The target was a DUF1877 domain-containing protein.

Target sequence: MTYEYFGAPDRATAARVPPLIDPTDTVERPTNSYVSIVKPETVSAMVLSLLGDTPPDATPPLELVVLHPAHAVMQLPPMLMDVLRNATEEELGAAAFIWSTFPDRRVPRDAYLLYRMLHDWTKFARDLHHAGHQLYCLMHS

Starting nanobody (VHH), numbered sequentially along the chain: QVQLQESGGGLVQAGGSLRLSCAASGNPRSFYNMGWYRQAPGKEREFVAAILWDGEAGYADSVKGRFTISRDNAKNTVYLQMNSLKPEDTAVYYCASSLIRYWGQGTQVTVSS

Predicted complex (target, then binder):
Amino acid sequence: MTYEYFGAPDRATAARVPPLIDPTDTVERPTNSYVSIVKPETVSAMVLSLLGDTPPDATPPLELVVLHPAHAVMQLPPMLMDVLRNATEEELGAAAFIWSTFPDRRVPRDAYLLYRMLHDWTKFARDLHHAGHQLYCLMHS
Amino acid sequence: QVQLQESGGGLVQAGGSLRLSCAASGNPRSFYNMGWYRQAPGKEREFVAAILWDGEAGYADSVKGRFTISRDNAKNTVYLQMNSLKPEDTAVYYCASSLIRYWGQGTQVTVSS
Repeated sequence: MTYEYFGAPDRATAARVPPLIDPTDTVERPTNSYVSIVKPETVSAMVLSLLGDTPPDATPPLELVVLHPAHAVMQLPPMLMDVLRNATEEELGAAAFIWSTFPDRRVPRDAYLLYRMLHDWTKFARDLHHAGHQLYCLMHS
Repeated sequence: QVQLQESGGGLVQAGGSLRLSCAASGNPRSFYNMGWYRQAPGKEREFVAAILWDGEAGYADSVKGRFTISRDNAKNTVYLQMNSLKPEDTAVYYCASSLIRYWGQGTQVTVSS
């Protein structure tokens, strides 16, 4: 299962974003879109714990934006983008290595693949910030 | 202002054990993830073990099964129990918090044959 992460300027715009897997979709998407196998709860918990000094009980939950018959759109905590934008290359390497040592996280256990994923996330976060967008995730039900 | 102070290093024979401690003071938010790293002469610093605030721990493959990281949140202290020590475990061991943002001064561990 894959998850579509995307930027939108507001919740109303995010609510109208259709799934990427719809081959009839001719609607222009926001330019900031990212597909991952890592679910939004895992991204939020691990990035904030390792890079953001934020325990789970201090992390705002994901917020439901809209529930459609075949998919849902969730909003991730705004602080996640700030943490990613400010992370250094050395911190990404350390976080990736530590993340790879936790057996229960259902992601590639290869530290290099995790580093590349986190690096892509930092670029994505910077692109969203430049666009003035908030972070959302489309999930299939 | 975060301060980390390691203790418990020393000389030990192969097969022996040591317990390292890291006492932390300053901003409590900076202690939610803590870890141990080590550096042997002429080598890059390498990850040993990390522990999250909820007790979830991760280990480098080279120490898995021999080393145990734990924490005492009441004392703001993290421990590294090192068993079945080998000469290749010889290094300066550093405590870190907030991933790699804050470091202690290090404690020497020397394992003799």

No experimental measurements were involved, and all structures and effects on binding are computational predictions.

## Mutant 1: F31G+W53Y+E56L

The calculation favored F31G+W53Y+E56L over the starting design. In the binder's CDR2, Leu56 gave up the glutamate's salt bridge to target Arg105 but lay against target Phe102 and Pro103, a nonpolar patch that plausibly suited leucine. Binder Tyr53 touched only Pro56 of the target, whereas tryptophan had also reached Pro55. CDR1 position 31 made no stable contact before or after. Their separate effects were unresolved, and all three replacements were carried forward.

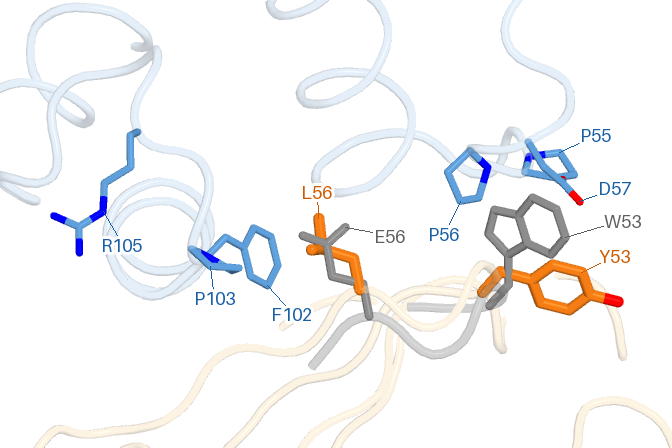
W53Y and E56L near target Pro55, Pro56, Phe102, Pro103 and Arg105, with old side chains gray, new ones orange and target residues blue. In every panel, a dashed line is a polar contact in that particular model; the description keeps to bonds found in a majority of the models.

## Mutant 2: Y32N+L56S

Y32N+L56S scored level with the best design so far. In CDR1, Tyr32 had rested against target Asp53 and Pro55, while asparagine hydrogen-bonded to the target backbone at Leu48, Gly52 and Thr54. Binder Ser56 still met target Phe102 but no longer Pro103. A polar gain may have offset a nonpolar loss, and neither replacement was kept.

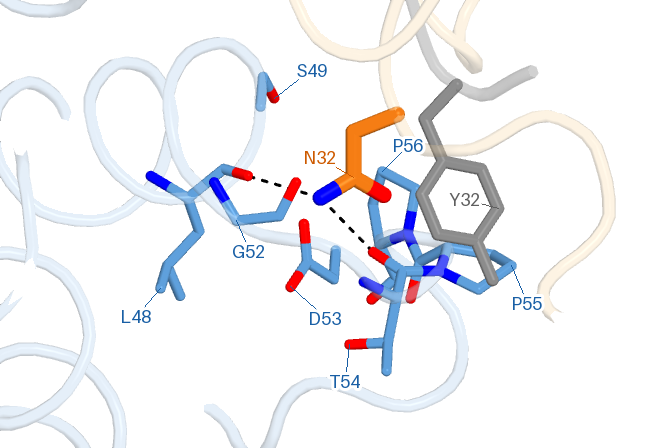
Y32N beside target Leu48, Ser49 and the stretch from Gly52 to Pro56.

## Mutant 3: R101I

R101I, in CDR3, was strongly disfavored. Binder Arg101 had formed a salt bridge with target Glu91. Isoleucine still touched that glutamate but could not complement its charge, which probably explained the decline. A new hydrogen bond from binder Asn33 to target Asp53 did not compensate, and arginine was retained.

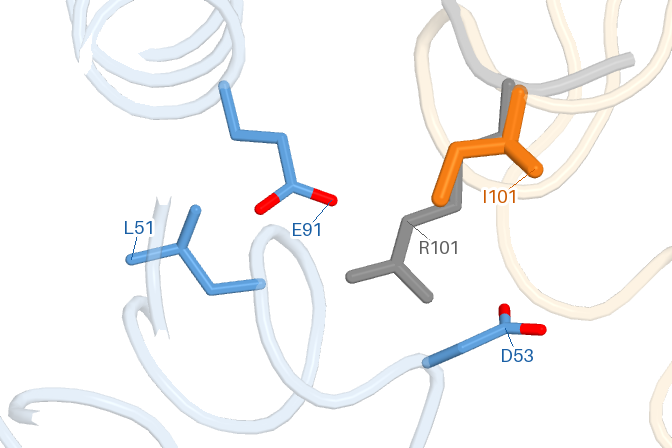
R101I with target Leu51, Asp53 and Glu91.

## Mutant 4: L52N+S98T+L99P

The mutant L52N+S98T+L99P scored far below the best design so far and was discarded. It could not be placed reliably on the target, so its contacts were unknown. Binder Leu52 had met target Met46, Ser49 and Phe102, and binder Leu99 had covered target Leu50, Glu91, Ala94 and Ala95, while binder Ser98 only grazed target Asp53. Removing both leucines may have cost hydrophobic contact, and proline may have distorted CDR3.

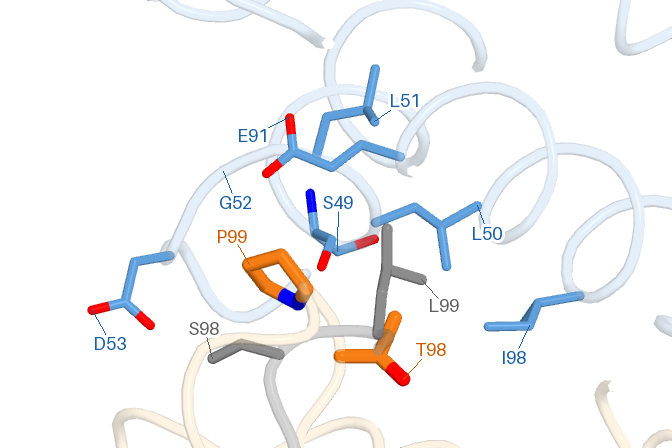
S98T and L99P near target Ser49 to Asp53, Glu91 and Ile98.

## Mutant 5: Y32N+Y53K

With Y32N+Y53K, the nanobody scored above the best design so far. Binder Asn32 preserved the tyrosine's contacts with target Asp53 and Pro55 and added hydrogen bonds to target Ser49, Asp53 and Thr54, largely involving backbone atoms. Binder Lys53 lay against target Pro55, where tyrosine had met Pro56. The small amide appeared well suited to the target's loop, but Y32N had given no net gain alongside L56S and could not be credited alone. Both replacements were adopted.

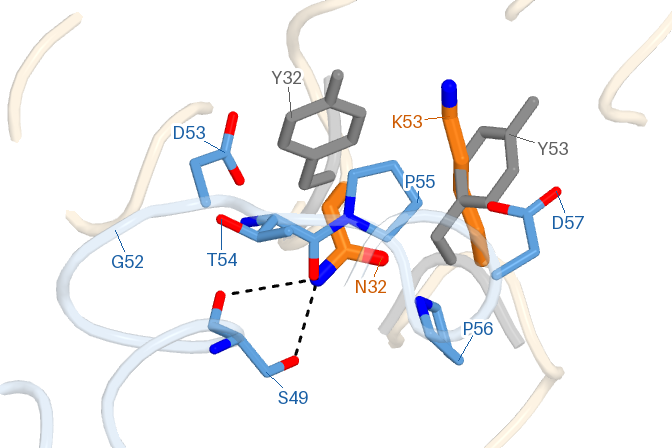
Y32N and Y53K beside target Ser49 and Gly52 to Asp57.

## Mutant 6: K53D+L99V

The calculation strongly disfavored K53D+L99V. Binder Asp53 touched target Pro55 as lysine had, and binder Val99 stayed on target Ala94 and Ala95, exchanging Glu91 for Leu50 and Ile98. However, the backbone of binder residues 31 to 33 lost its hydrogen bonds to target Asp53. A negative charge near this acidic loop may have been unfavorable, although the shorter CDR3 side chain could also have contributed. The pair was dropped.

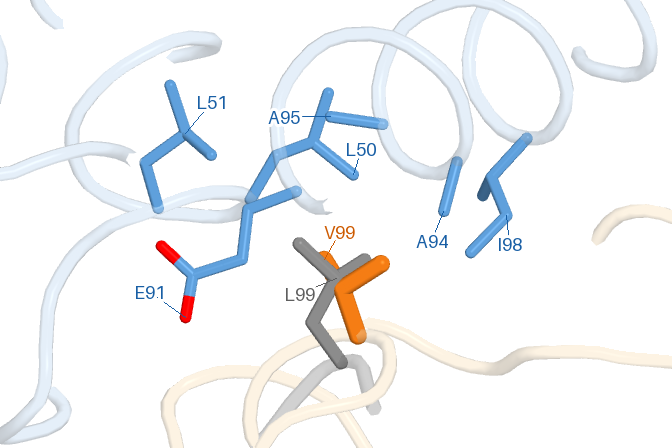
L99V among target Leu50, Leu51, Glu91, Ala94, Ala95 and Ile98.

## Mutant 7: G58S

G58S, in CDR2, fell far below the best design so far. Glycine had only brushed target Thr101 and Phe102, whereas serine contacted both and hydrogen-bonded to Thr101. Meanwhile, binder Gly31 and Asn32 lost their backbone hydrogen bonds to target Asp53, and Asn32 also lost its bond to target Thr54. Even a small side chain here seemed to shift the binder at the expense of CDR1, so glycine stayed.

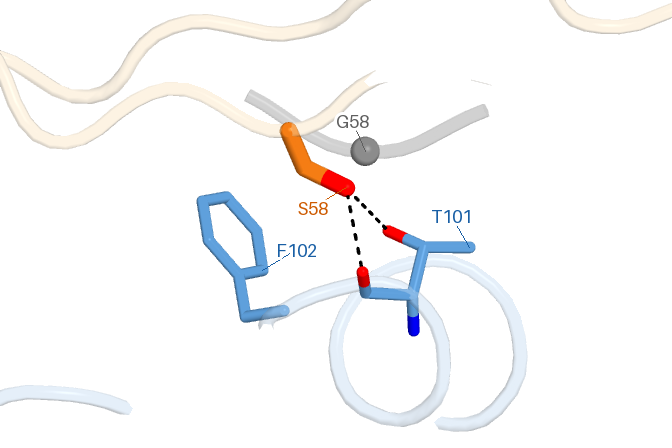
G58S next to target Thr101 and Phe102.

## Mutant 8: Y59F+S98Q

Y59F+S98Q was disfavored and set aside. Binder position 59 had only marginal contact with target Thr101 as either aromatic residue. In CDR3, Ser98 had hydrogen-bonded to target Asp53, but the longer glutamine merely skimmed it, and binder Gly31 lost its bond to the same aspartate. Weaker coordination of that carboxylate was a plausible cause, though S98Q was not tested alone.

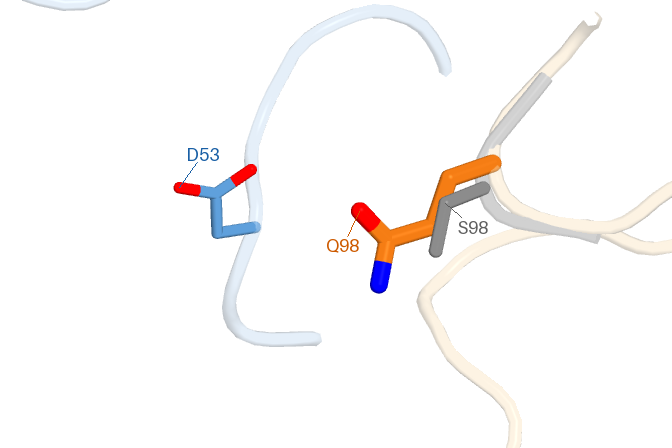
S98Q beside target Asp53.

## Mutant 9: G58H

The single replacement G58H was strongly disfavored and was not kept. No reliable arrangement of the complex emerged. Given the result with serine, the likely reading was that an imidazole ring had too little room where binder Gly58 approached target Thr101 and Phe102.

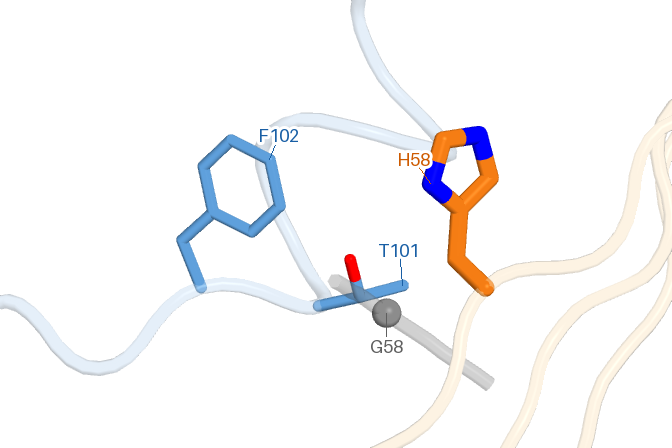
G58H with target Thr101 and Phe102.

## Mutant 10: L52V+Y59R

L52V+Y59R scored below the best design so far. Binder Val52 kept the leucine's contact with target Phe102 and added Ser49, while binder Arg59, like tyrosine, remained at the fringe of target Thr101. These local contacts did not explain the decline. In CDR1, however, Gly31 and Asn32 again lost their backbone bonds to target Asp53, suggesting a small displacement. Neither replacement was retained.

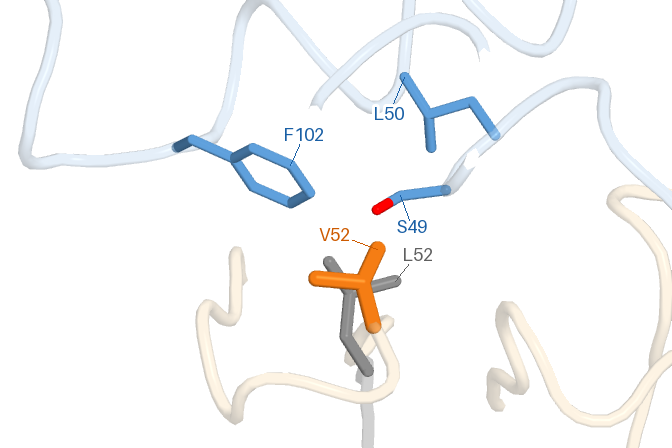
L52V near target Ser49, Leu50 and Phe102.

## Mutant 11: G58L

G58L scored far below the best design so far, and its position on the target was uncertain. Leucine might have suited neighboring target Phe102 chemically, yet small polar, aromatic and aliphatic side chains had now all fared poorly here. Binder Gly58 was kept, its advantage probably lying in its size or backbone flexibility.

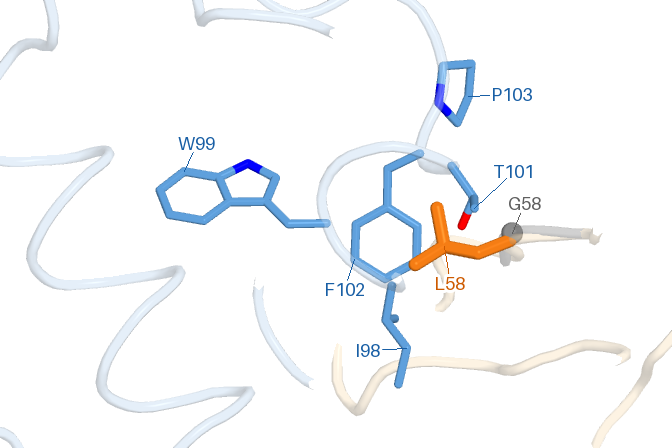
G58L, laid onto the earlier design's pose, among target Ile98, Trp99, Thr101, Phe102 and Pro103.

## Mutant 12: L52F

The calculation was essentially indifferent to L52F. Binder Leu52 had contacted only target Phe102, and phenylalanine extended to target Met46, Ser49 and Leu50 as well. This mostly nonpolar site evidently accommodated a ring, but the broader contact brought no predicted benefit, and leucine remained.

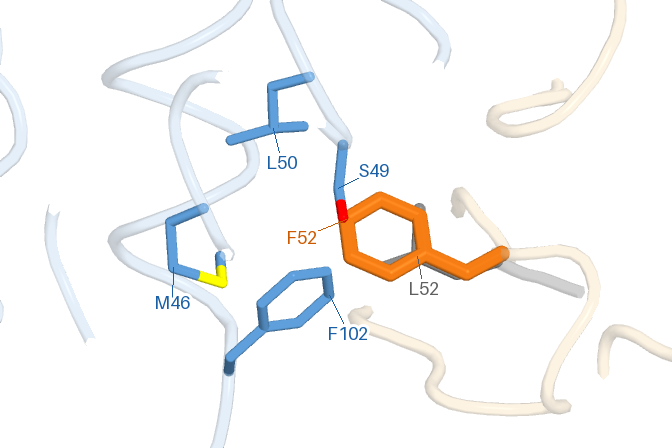
L52F among target Met46, Ser49, Leu50 and Phe102.

## Mutant 13: N33F

N33F, in CDR1, was favored and became the best design so far. Asparagine had hydrogen-bonded to target Asp53 and to the backbone of target Ser49 and Leu50. Phenylalanine gave up these side-chain bonds, kept the bond from its own backbone to Asp53, and settled against target Leu50 and Ile98, while binder Ala50 lost its close contact with Ile98. Burying these hydrophobic residues apparently outweighed the polar losses.

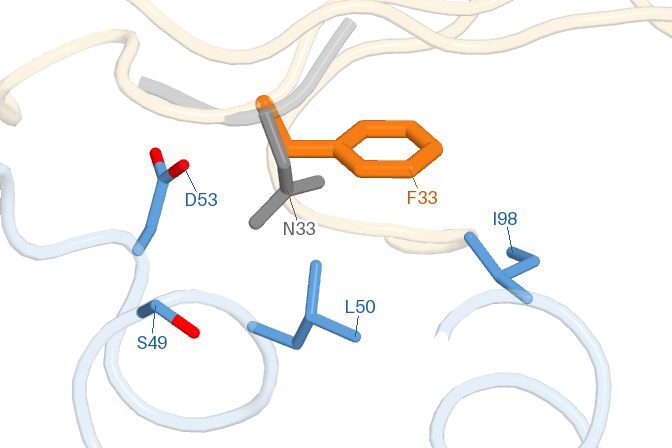
N33F with target Ser49, Leu50, Asp53 and Ile98.

## Mutant 14: A50I+L52Y

The CDR2 pair A50I+L52Y was strongly disfavored, yielded no dependable model of the complex and was abandoned. Binder Ala50 had sat just at the edge of target Ile98 and Phe102, with binder Leu52 against Phe102. Enlarging both may have crowded the region beside binder Phe33. The earlier tolerance of phenylalanine at position 52 predated N33F, so it did not settle which replacement was responsible.

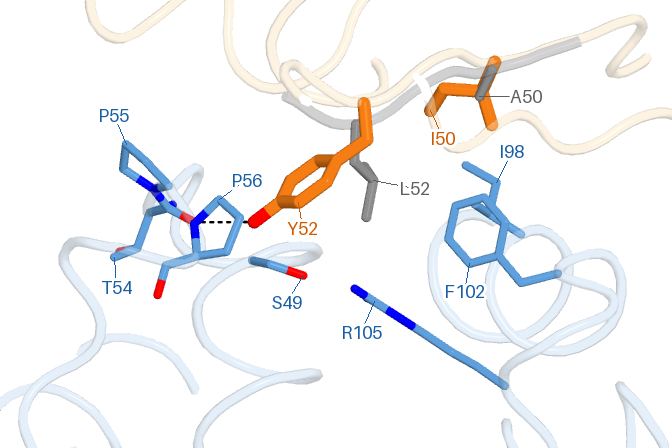
A50I and L52Y near target Ser49, Thr54 to Pro56, Ile98, Phe102 and Arg105.

## Mutant 15: S30R+F33L

S30R+F33L scored on a par with the best design so far and was not adopted. Binder Ser30 had hydrogen-bonded to the backbone of target Asp53, whereas arginine made only glancing contact. Binder Leu33 kept the contact with target Leu50 and the backbone bond to Asp53 but no longer reached target Ile98, which binder Ala50 touched again. A smaller hydrophobic residue thus seemed acceptable, at least in this combination.

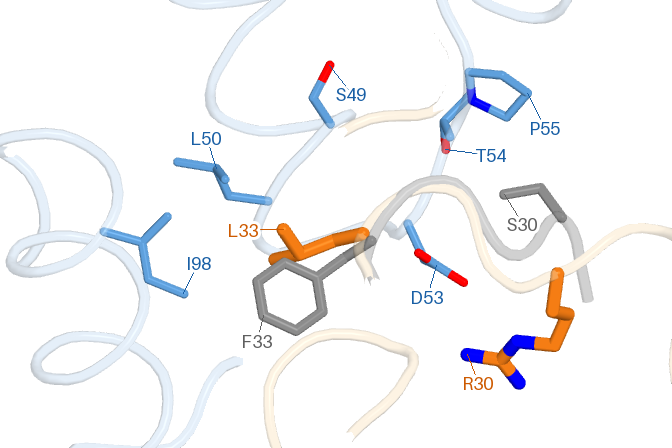
S30R and F33L beside target Ser49, Leu50, Asp53 to Pro55 and Ile98.

## The resulting design and the target's preferences

The best design overall was mutant 13, which carried F31G+Y32N+N33F+W53K+E56L. It scored far above the starting nanobody, and its interface was predicted with confidence.

Final sequence: QVQLQESGGGLVQAGGSLRLSCAASGNPRSGNFMGWYRQAPGKEREFVAAILKDGLAGYADSVKGRFTISRDNAKNTVYLQMNSLKPEDTAVYYCASSLIRYWGQGTQVTVSS

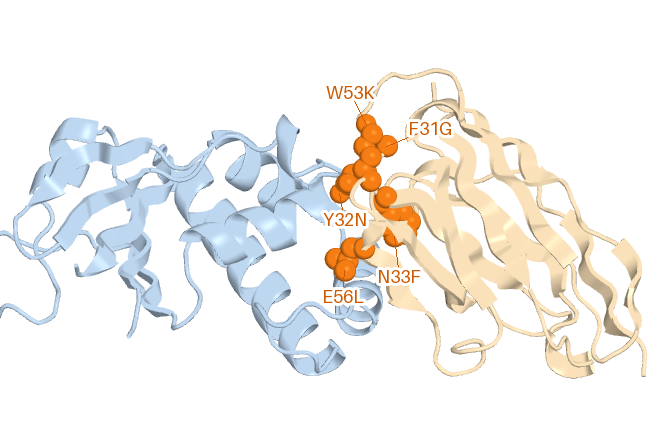
The final complex, with the target pale blue, the binder pale orange and side chains that differ from the start as orange spheres.

The predictions favored a binder that surrounded target Asp53 with hydrogen bonds, from CDR1 residues 30 to 33 and from Ser98 in CDR3. The preferred design had glycine at binder position 31, asparagine at 32 to meet the target backbone, and lysine at 53 against target Pro55, although these entered only in combinations.

Elsewhere, the calculation mainly favored nonpolar side chains. Binder Phe33 covered target Leu50 and Ile98, and framework Phe47 met target Phe97 and Ile98. Leucine or phenylalanine at binder position 52 suited target Phe102, as did binder Leu56, which also reached Pro103. In CDR3, Leu99 and Ile100 lay along the target helix around Ala94, and the positive charge of Arg101 paired with target Glu91.

The clearest changes to avoid were adding a side chain at binder position 58 and replacing binder Arg101 with a nonpolar residue. Less certainly, the predictions disfavored an acid at binder position 53, a longer residue at 98, loss of Leu99, and joint enlargement of 50 and 52. Added contacts did not themselves improve predicted binding, particularly when CDR1 lost its hold on target Asp53.